The target is a stress-response A/B barrel domain-containing protein from Xylariales.

Target sequence: MPLVRTGLLAIPDAEKQEKAINAFTTIKDKAVKNGAPYILSSKAAKCTVASDKPGCGVTWTVVYMLSFASKEDEQYCTKEDPVIKELREKAGVIEAAGYISVVADI

Starting antibody Fv, with VH and VL each numbered sequentially: VH: QVQLVQSGAEVKKPGSSVKVSCKASGGIFIFLGVSWVRQAPGQGLEWMGSIDLMEETINYAQKFQGRVTITADESTSTAYMELSSLRSEDTAVYYCARSAFNIFSHWGQGTLVTVSS VL: DIQMTQSPSSVSASVGDRVTITCRASQGIEYRLNWYQQKPGKAPKLLIYAADELESGVPSRFSGSGSGTDFTLTISSLQPEDFATYYCQQWYDGVTFGQGTKVEIK

A model of the two together, with the target as the first chain:
């Protein structure tokens, strides 16, 4: 069962949304661990809030999903991978008013 | 839209302390972090320190280590900077800034602190 | 501490001119360099982050380039509202600002 990390970003600027979407969509092809790819799937898209109960009031605008073979690989991605670090520092994440991410076996 | 509003100007005597507040509105305020930067009259920008609320870390510039304390109260969306043992050369405008990775994306209006005897 | 040296200290230019400001780090800082604009009596405003990423709402006449130790801010066609002091700032290790470059309109 792959481990899936799903995140929401509240990026108000449309051009920065597109930068974030492109970055998260292509990251599978750029990120390596010990010289080999380790992200099984990487996807991102614009989103709109379909339901917000009891209501947090955040306007979420971008969703991304990354898949991993193990918790160790997900932790490396989150904590260690310099490609991911650069993505966070350069993409539209700096513009975000907030973010939330979750990890699950699916 | 994020707005940062700082406490008002202060006049202080040498040897005392000052505590400047920085309140945000408009969303998840200081979620990523808050930094403090000062500017003496006619001078450039000088970083004092940063609090990163996501990583739960505080970093101070070496020059201010031991004199500056940076804190945040997430329940009130307010950050604080306290500078102790004030001297005349601490006369400056003190800015707070919302920061991610020490990229200062939004700045408060500044707080003039005047230290005089 | 990483020292940041800006050149020139000041420049006087006409509307429509191309203005180039440079910033040199005392050691390699990769892409971790920002540019700010400050007008008299106002807080600084972020223009460029991570060497070449344009902040939301900043006019496209501003651009940044460089990596490692040498960085450049370019204003492709100077406008009257661009009269200000410009600062570079590294975030590779702690934070340091350049000493500033004052741009004056002839």
């Amino acid at each position: 069962m792959p481990l899936v990390r799903t995140g929401l970003l509240a990026i108000p600027d449309a051009e920065k949304q597109e930068k974030a979407i492109n970055a998260f969509t292509t990251i599978k092809d750029k990120a390596v661990k010990n010289g080999a790819p380790y992200i099984l799937s990487s996807k991102a898209a614009k989103c709109t809030v379909a339901s917000d109960k009891p209501g947090c009031g955040v306007t979420w605008t971008v969703v991304y999903m990354l898949s991993f073979a193990s918790k160790e690989d997900e932790q490396y991605c989150t904590k260690e991978d310099p490609v991911i670090k650069e993505l966070r520092e350069k993409a539209g994440v700096i513009e975000a008013a907030g973010y939330i991410s979750v990890v699950a076996d699916i | 839209q994020v707005q940062l509003v700082q406490s008002g100007a202060e006049v202080k005597k040498p040897g005392s302390s000052v505590k400047v507040s920085c309140k945000a509105s408009g969303g998840i305020f200081i979620f990523l972090g808050v930094s403090w930067v000062r500017q003496a009259p006619g001078q450039g920008l000088e970083w004092m320190g940063s609090i990163d609320l996501m990583e739960e870390t505080i970093n101070y510039a070496q020059k201010f280590q031991g004199r500056v304390t940076i804190t945040a109260d997430e329940s009130t969306s307010t950050a604080y900077m306290e500078l102790s043992s004030l001297r005349s050369e601490d006369t400056a405008v003190y800015y707070c800034a919302r920061s991610a990775f020490n990229i200062f994306s939004h700045w408060g209006q500044g707080t003039l602190v005047t230290v005089s005897s | 501490d990483i020292q940041m040296t800006q050149s020139p200290s000041s420049v006087s230019a006409s509307v429509g001119d191309r203005v180039t400001i440079t910033c040199r780090a005392s050691q390699g800082i990769e892409y971790r360099l920002n540019w700010y604009q400050q007008k008299p009596g106002k807080a600084p405003k972020l223009l460029i982050y991570a060497a070449d990423e344009l902040e939301s709402g900043v006019p496209s006449r501003f651009s940044g380039s460089g990596s490692g130790t040498d960085f450049t801010l370019t204003i492709s066609s100077l406008q009257p509202e661009d009269f200000a002091t410009y600062y570079c700032q590294q975030w590779y290790d702690g934070v340091t600002f350049g000493q500033g470059t004052k741009v004056e309109i002839k």

All structures and binding outcomes here are computed predictions, not measurements.

## Mutant 1: VH 32 and VL 53

Predicted binding with VH L32F/VL E53P worsened sharply. In the starting baseline, VL E53 in CDR-L2 formed a salt bridge with target K19 and lay against K90, while VH L32 in CDR-H1 only grazed target A96. The mutant could not be placed reliably on the target. Proline removes the charge and constrains the backbone, a plausible cause, though the bulkier phenylalanine may have contributed.

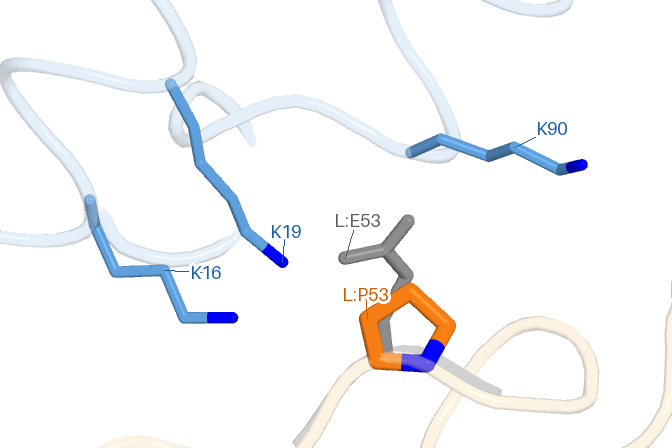
VL E53P laid onto the baseline pose near target K16, K19 and K90, with the old side chain gray, the new one orange and target residues blue. The close-ups each come from a single predicted structure, whose polar contacts are dashed; the text goes by what most predictions agree on, which may be fewer bonds.

## Mutant 2: VH 29 and 104

The change was VH F29S/F104M, and the predicted effect was a tighter hold. Neither position, in CDR-H1 and CDR-H3 respectively, touched the target consistently before or after. Elsewhere, VL Y49 settled against target E95, and VH F31 lost contact with target Y99. The contacts do not clearly explain the gain, which may have been indirect. This mutant became the baseline.

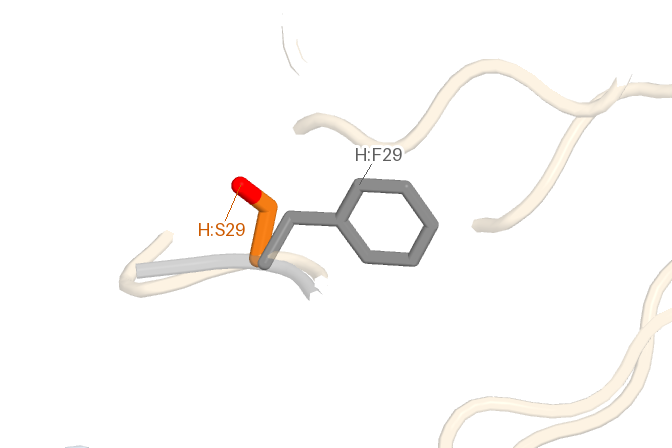
VH F29S, with no target residue close enough to draw.

## Mutant 3: VH 28 and VL 53

In the VH I28L/VL E53K mutant, modeled recognition of the target was far poorer than in the baseline. VH I28 in CDR-H1 had rested on target V58, and VL E53 by now formed salt bridges with target K16 and K19. No dependable complex emerged. A lysine facing those lysines would probably be repelled, although its effect cannot be separated from that of the leucine.

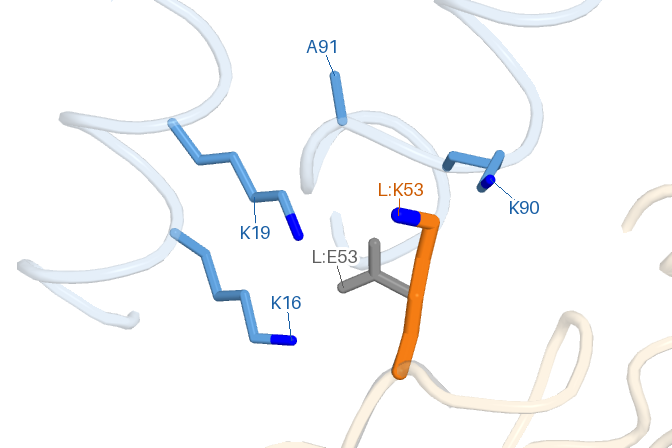
VL E53K laid onto the baseline pose near target K16, K19, K90 and A91.

## Mutant 4: VH 28 and VL 49

Edited by VH I28V/VL Y49E, the antibody was expected to bind much less strongly. VL Y49, a framework residue, had hydrogen-bonded to target K16 and E95 and pressed against I94 and E95. The mutant's position on the target was uncertain. Glutamate gives up the aromatic surface and could repel target E95, while valine shortens the side chain that met target V58.

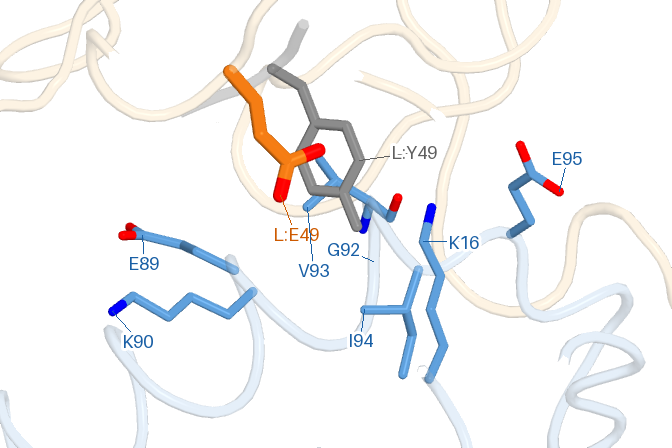
VL Y49E with target residues including K16, K90, I94 and E95.

## Mutant 5: VL 31

Predicted binding with VL Y31F held about steady, and the baseline stayed. This CDR-L1 tyrosine had leaned on target E86 and K90 and hydrogen-bonded to E89. Phenylalanine lost the hydrogen bond but lay against E86, E89 and K90, suggesting that the ring mattered more than the hydroxyl along this helix.

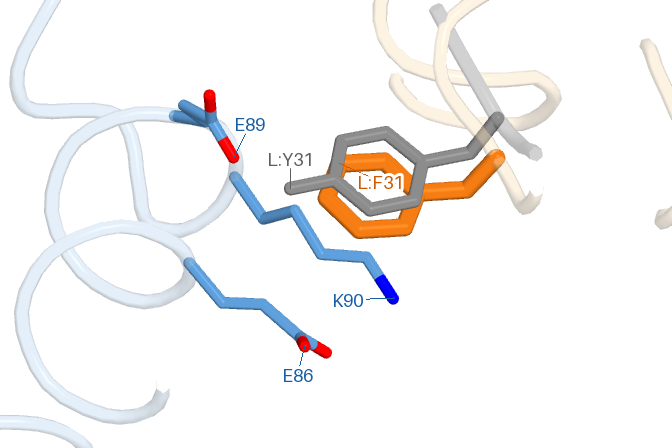
VL Y31F beside target E86, E89 and K90.

## Mutant 6: VH 32, VL 31 and 32

The change was VH L32R/VL Y31S/VL R32F, and the computed hold was far looser. In the baseline, VH L32 touched target Y99, VL Y31 lay along the target helix, and VL R32 formed a salt bridge with target E89, despite sitting near K85. The mutant had no trustworthy pose. Putting charge into a hydrophobic contact, removing the ring or losing the salt bridge could each have hurt.

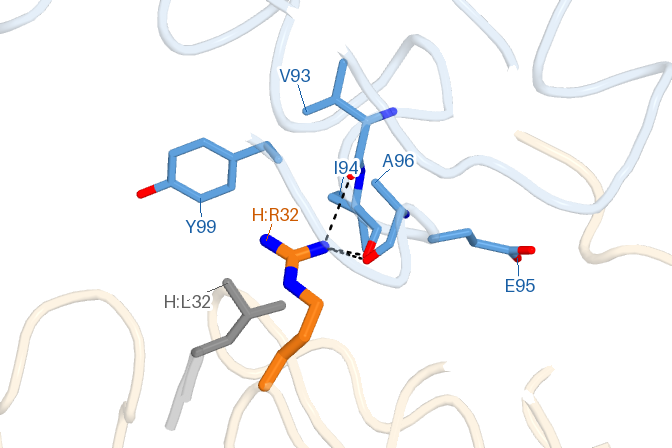
VH L32R with target V93, I94, E95, A96 and Y99.

## Mutant 7: VH 98 and VL 31

In the VH R98F/VL Y31R mutant, predicted recognition fell far below the baseline. VH R98 in CDR-H3 had donated a hydrogen bond to the backbone of target A96, which a phenylalanine side chain cannot do. Arginine at VL 31 put a flexible positive group where a ring had met target K90. With no reliable complex to inspect, either replacement remained a suspect.

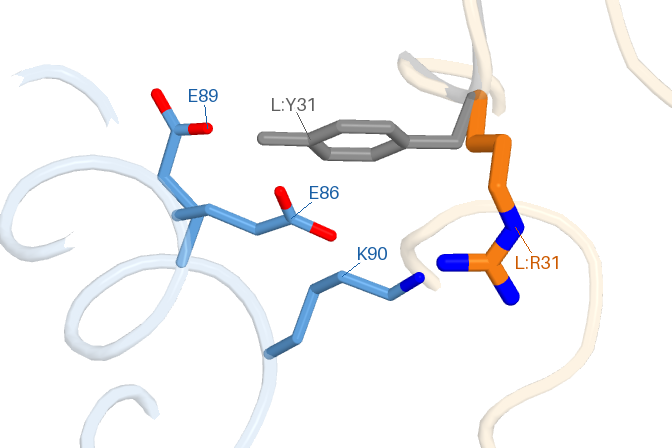
VL Y31R laid onto the baseline pose near target E86, E89 and K90.

## Mutant 8: VH 98 and 103, VL 53

With VH R98S/VH I103S/VL E53N, the antibody was predicted to bind much more weakly. The original residues had supplied, respectively, the bond to target A96, a hydrophobic contact with I94, and salt bridges to K16 and K19. Small, neutral, polar side chains are probably poor substitutes in these roles, and no convincing bound arrangement was found.

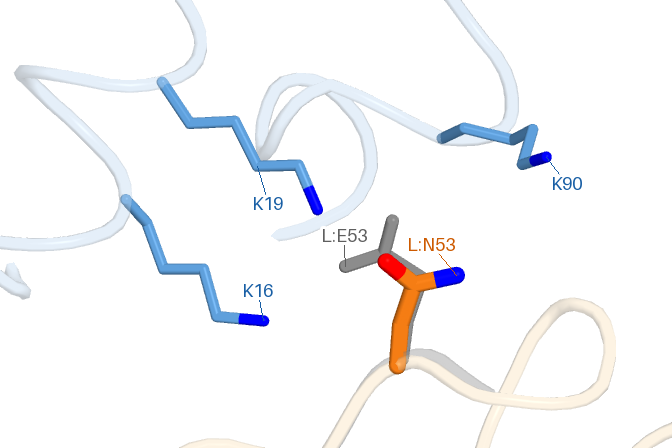
VL E53N laid onto the baseline pose near target K16, K19 and K90.

## Mutant 9: VH 98 and VL 55

Modeled binding with VH R98K/VL E55D was about unchanged, so neither replacement was kept. The lysine lost the backbone bond to target A96 and found no lasting partner. The aspartate in CDR-L2 remained near the like charge of target E95, and VL Y49 gained contact with target K90. The A96 bond thus seemed dispensable, at least in this charge-preserving pair.

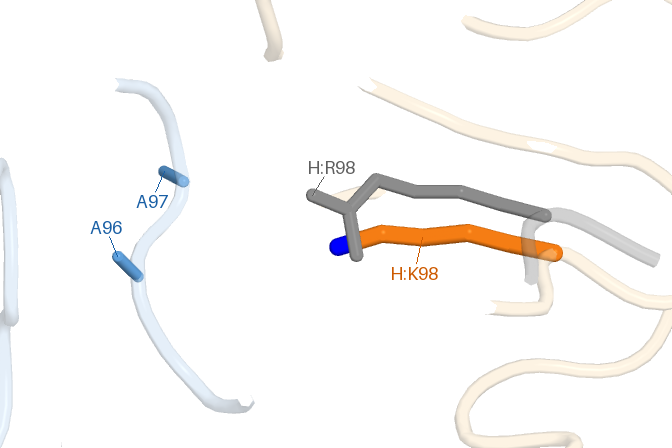
VH R98K beside target A96 and A97.

## Mutant 10: VH 28 and 98, VL 49

The change was VH I28N/VH R98L/VL Y49N, and the predicted grip was far looser. The mutant could not be positioned with any certainty. Asparagines replaced the larger side chains that had covered target V58 and I94, and leucine removed both the charge at VH 98 and its bond to target A96. Lost hydrophobic surface was a likely factor, but no replacement was isolated.

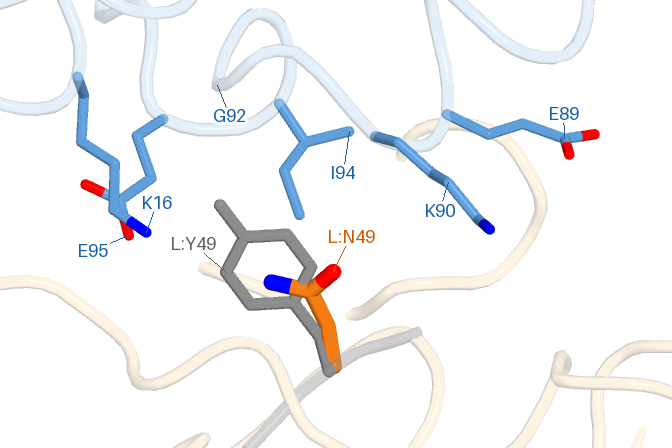
VL Y49N with target residues including K16, K90, I94 and E95.

## Mutant 11: VH 31 and VL 49

In the VH F31N/VL Y49I mutant, computed recognition was much poorer than in the baseline. VH 31 had no stable target contact in either form. Isoleucine at VL 49 still met target I94 but lost the tyrosine's hydrogen bonds to K16 and E95, and VL S56 lost its backbone hydrogen bond to target E95. Hydrophobicity alone appeared insufficient at VL 49.

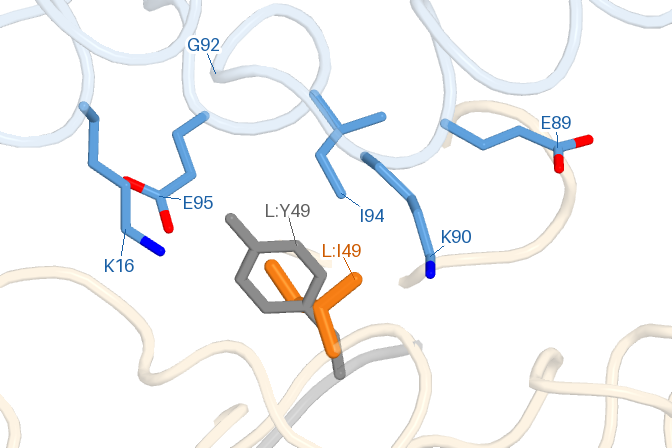
VL Y49I with target residues including K16, I94 and E95.

## Mutant 12: VL 91

Edited by VL W91H, the antibody was expected to bind more strongly. The CDR-L3 tryptophan had pressed against target E89, whereas the histidine only brushed it, and VL E55 gained contact with target E95. A smaller, more polar ring may have suited the charged surroundings or let the interface settle differently. The replacement joined the baseline.

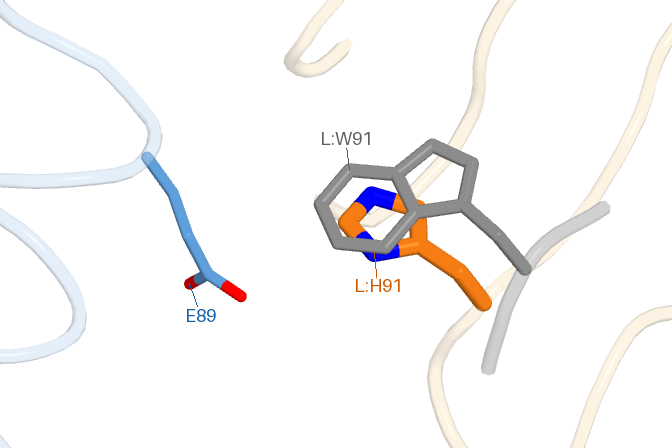
VL W91H beside target E89.

## Mutant 13: VH 29, 101 and 105

Predicted binding with VH S29E/F101V/S105L worsened. VH F101 in CDR-H3 had spanned target R88, E89 and I94, but valine reached only E89. VH L105 made fuller contact with target I94 than serine had, and VH 29 still just skimmed target A97.

Elsewhere, VH I28 and I30 picked up target C56 and G98, while VH R98 lost a bond to the target I94 backbone and VL E55 lost its packing against target E95. The new contacts apparently did not offset the losses, including the broad phenylalanine ring.

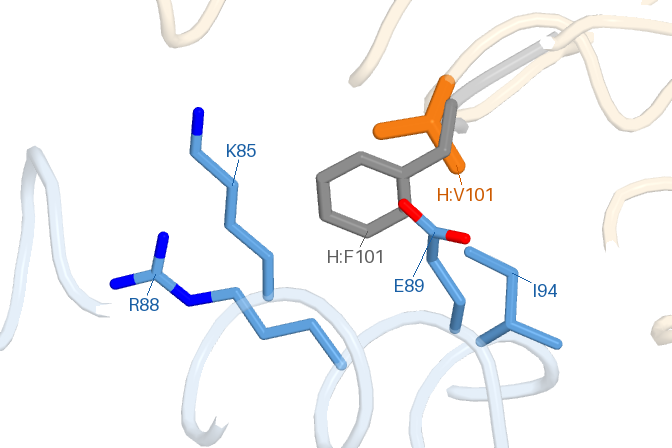
VH F101V beside target K85, R88, E89 and I94.

## Mutant 14: VH 28, 53 and 103

The change was VH I28V/L53I/I103L, and the modeled hold was far looser. VH 28 lost contact with target V58 and G98, VH 53 in CDR-H2 still had no regular partner, and VH L103 stayed on target I94. VH A100 also came off target I94, and VL E53 lost its salt bridge to target K16. Even conservative replacements alter shape, and these may together have shifted how the antibody sat.

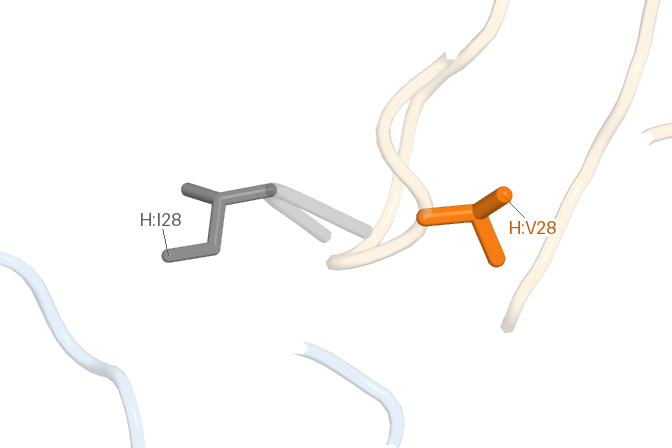
VH I28V, with the old binder laid onto the new pose and no target residue close enough to draw.

## Mutant 15: VH 28 and 31, VL 55

In the VH I28V/VH F31M/VL E55K mutant, predicted recognition improved over the baseline. VL E55 had sat against the like charge of target E95, whereas lysine lightly touched E95 and K16. Relief of that repulsion is a reasonable explanation, though it was not tested alone. VH V28 kept target V58 this time but gave up G98, and VH 31 remained without a steady partner. All three replacements were carried forward.

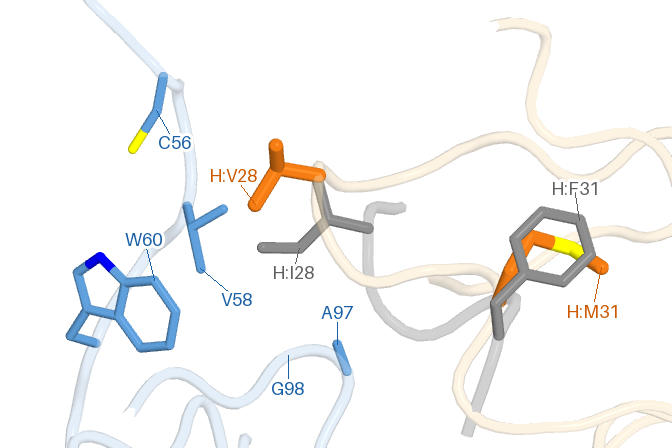
VH I28V/F31M near target C56, V58, W60, A97 and G98.

## Mutant 16: VH 100, VL 56 and 91

With VH A100L/VL S56K/VL H91R, the antibody was predicted to bind much less strongly. VL K56 and R91 gained salt bridges to target D13 and E89, respectively, and VH 100 stayed against target I94. However, VL 56 lost its contact with target K16 and kept only its backbone hydrogen bond to E95, while VL Y49 lost its bond to target K16. The larger side chains may have disturbed a network worth more than the new salt bridges.

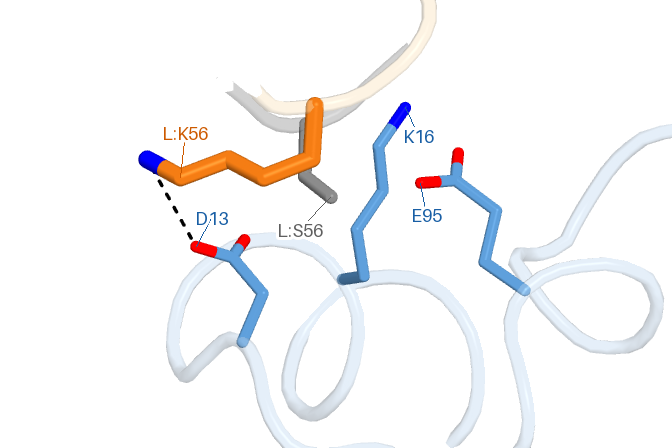
VL S56K beside target D13, K16 and E95.

## Mutant 17: VH 29

Computed binding with VH S29Q stayed about level, and serine was retained. It had made only glancing contact with target A97, G98 and Y99, and glutamine merely grazed A97. Neither polar side chain seemed to contribute much along this strand.

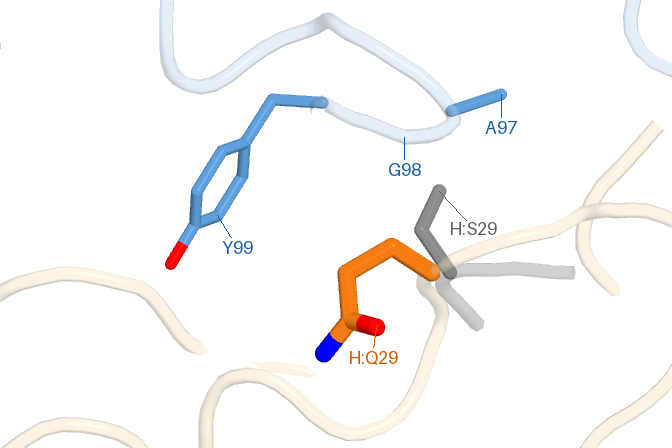
VH S29Q near target A97, G98 and Y99.

## Mutant 18: VH 32 and VL 31

The change was VH L32Y/VL Y31R, and the predicted hold was much looser. VH Y32 kept the contact with target Y99 and added a hydrogen bond to the A96 backbone. VL R31, however, lost the tyrosine's contacts with target E86, E89 and K90 and placed a positive charge near K90. VL Y49 also lost its bond to target K16. The arginine looked the likelier cause, although it was never tried alone.

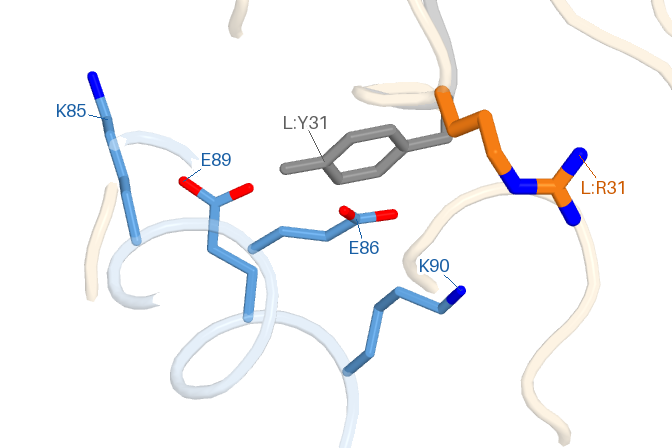
VL Y31R beside target K85, E86, E89 and K90.

## What this target wants

The best design was mutant 15, predicted to bind far better than the starting antibody. It carried VH I28V/F29S/F31M and VL E55K/W91H.

Final sequence: VH: QVQLVQSGAEVKKPGSSVKVSCKASGGVSIMLGVSWVRQAPGQGLEWMGSIDLMEETINYAQKFQGRVTITADESTSTAYMELSSLRSEDTAVYYCARSAFNIMSHWGQGTLVTVSS VL: DIQMTQSPSSVSASVGDRVTITCRASQGIEYRLNWYQQKPGKAPKLLIYAADELKSGVPSRFSGSGSGTDFTLTISSLQPEDFATYYCQQHYDGVTFGQGTKVEIK

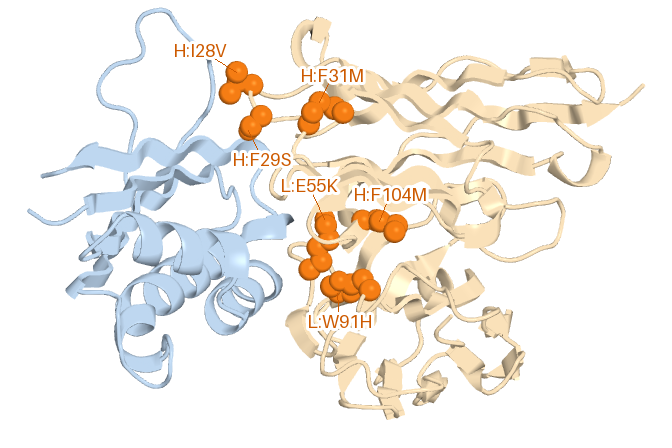
The whole final complex, with the target pale blue, the binder pale orange and side chains that differ from the start as orange spheres.

The predictions favor aromatic rings along the target's helical surface: tyrosine or phenylalanine at VL 31 against E86, E89 and K90, phenylalanine at VH 101 across R88, E89 and I94, and tyrosine at VL 49, which covers I94 while bonding to K16 and E95. VH A100 and I103 complete the hydrophobic cover of target I94, while aliphatic residues at VH 28 and 32 meet target V58 and Y99.

Around this core, they favor an acid at VL 53 for target K16 and K19, arginine at VL 32 for target E89, and serine at VL 56 for target E95. They also lean toward a basic residue at VH 98, lysine over an acid at VL 55, and histidine over tryptophan at VL 91.

They argue against stripping the core rings, aiming positive charge from VL 31 or 53 at the target's lysines, and adding salt bridges at the expense of existing hydrogen bonds. Since most replacements came in groups, these preferences are largely inferences. The bonds to target K16 look especially worth protecting: every mutant with a large predicted loss that could still be placed on the target had lost one.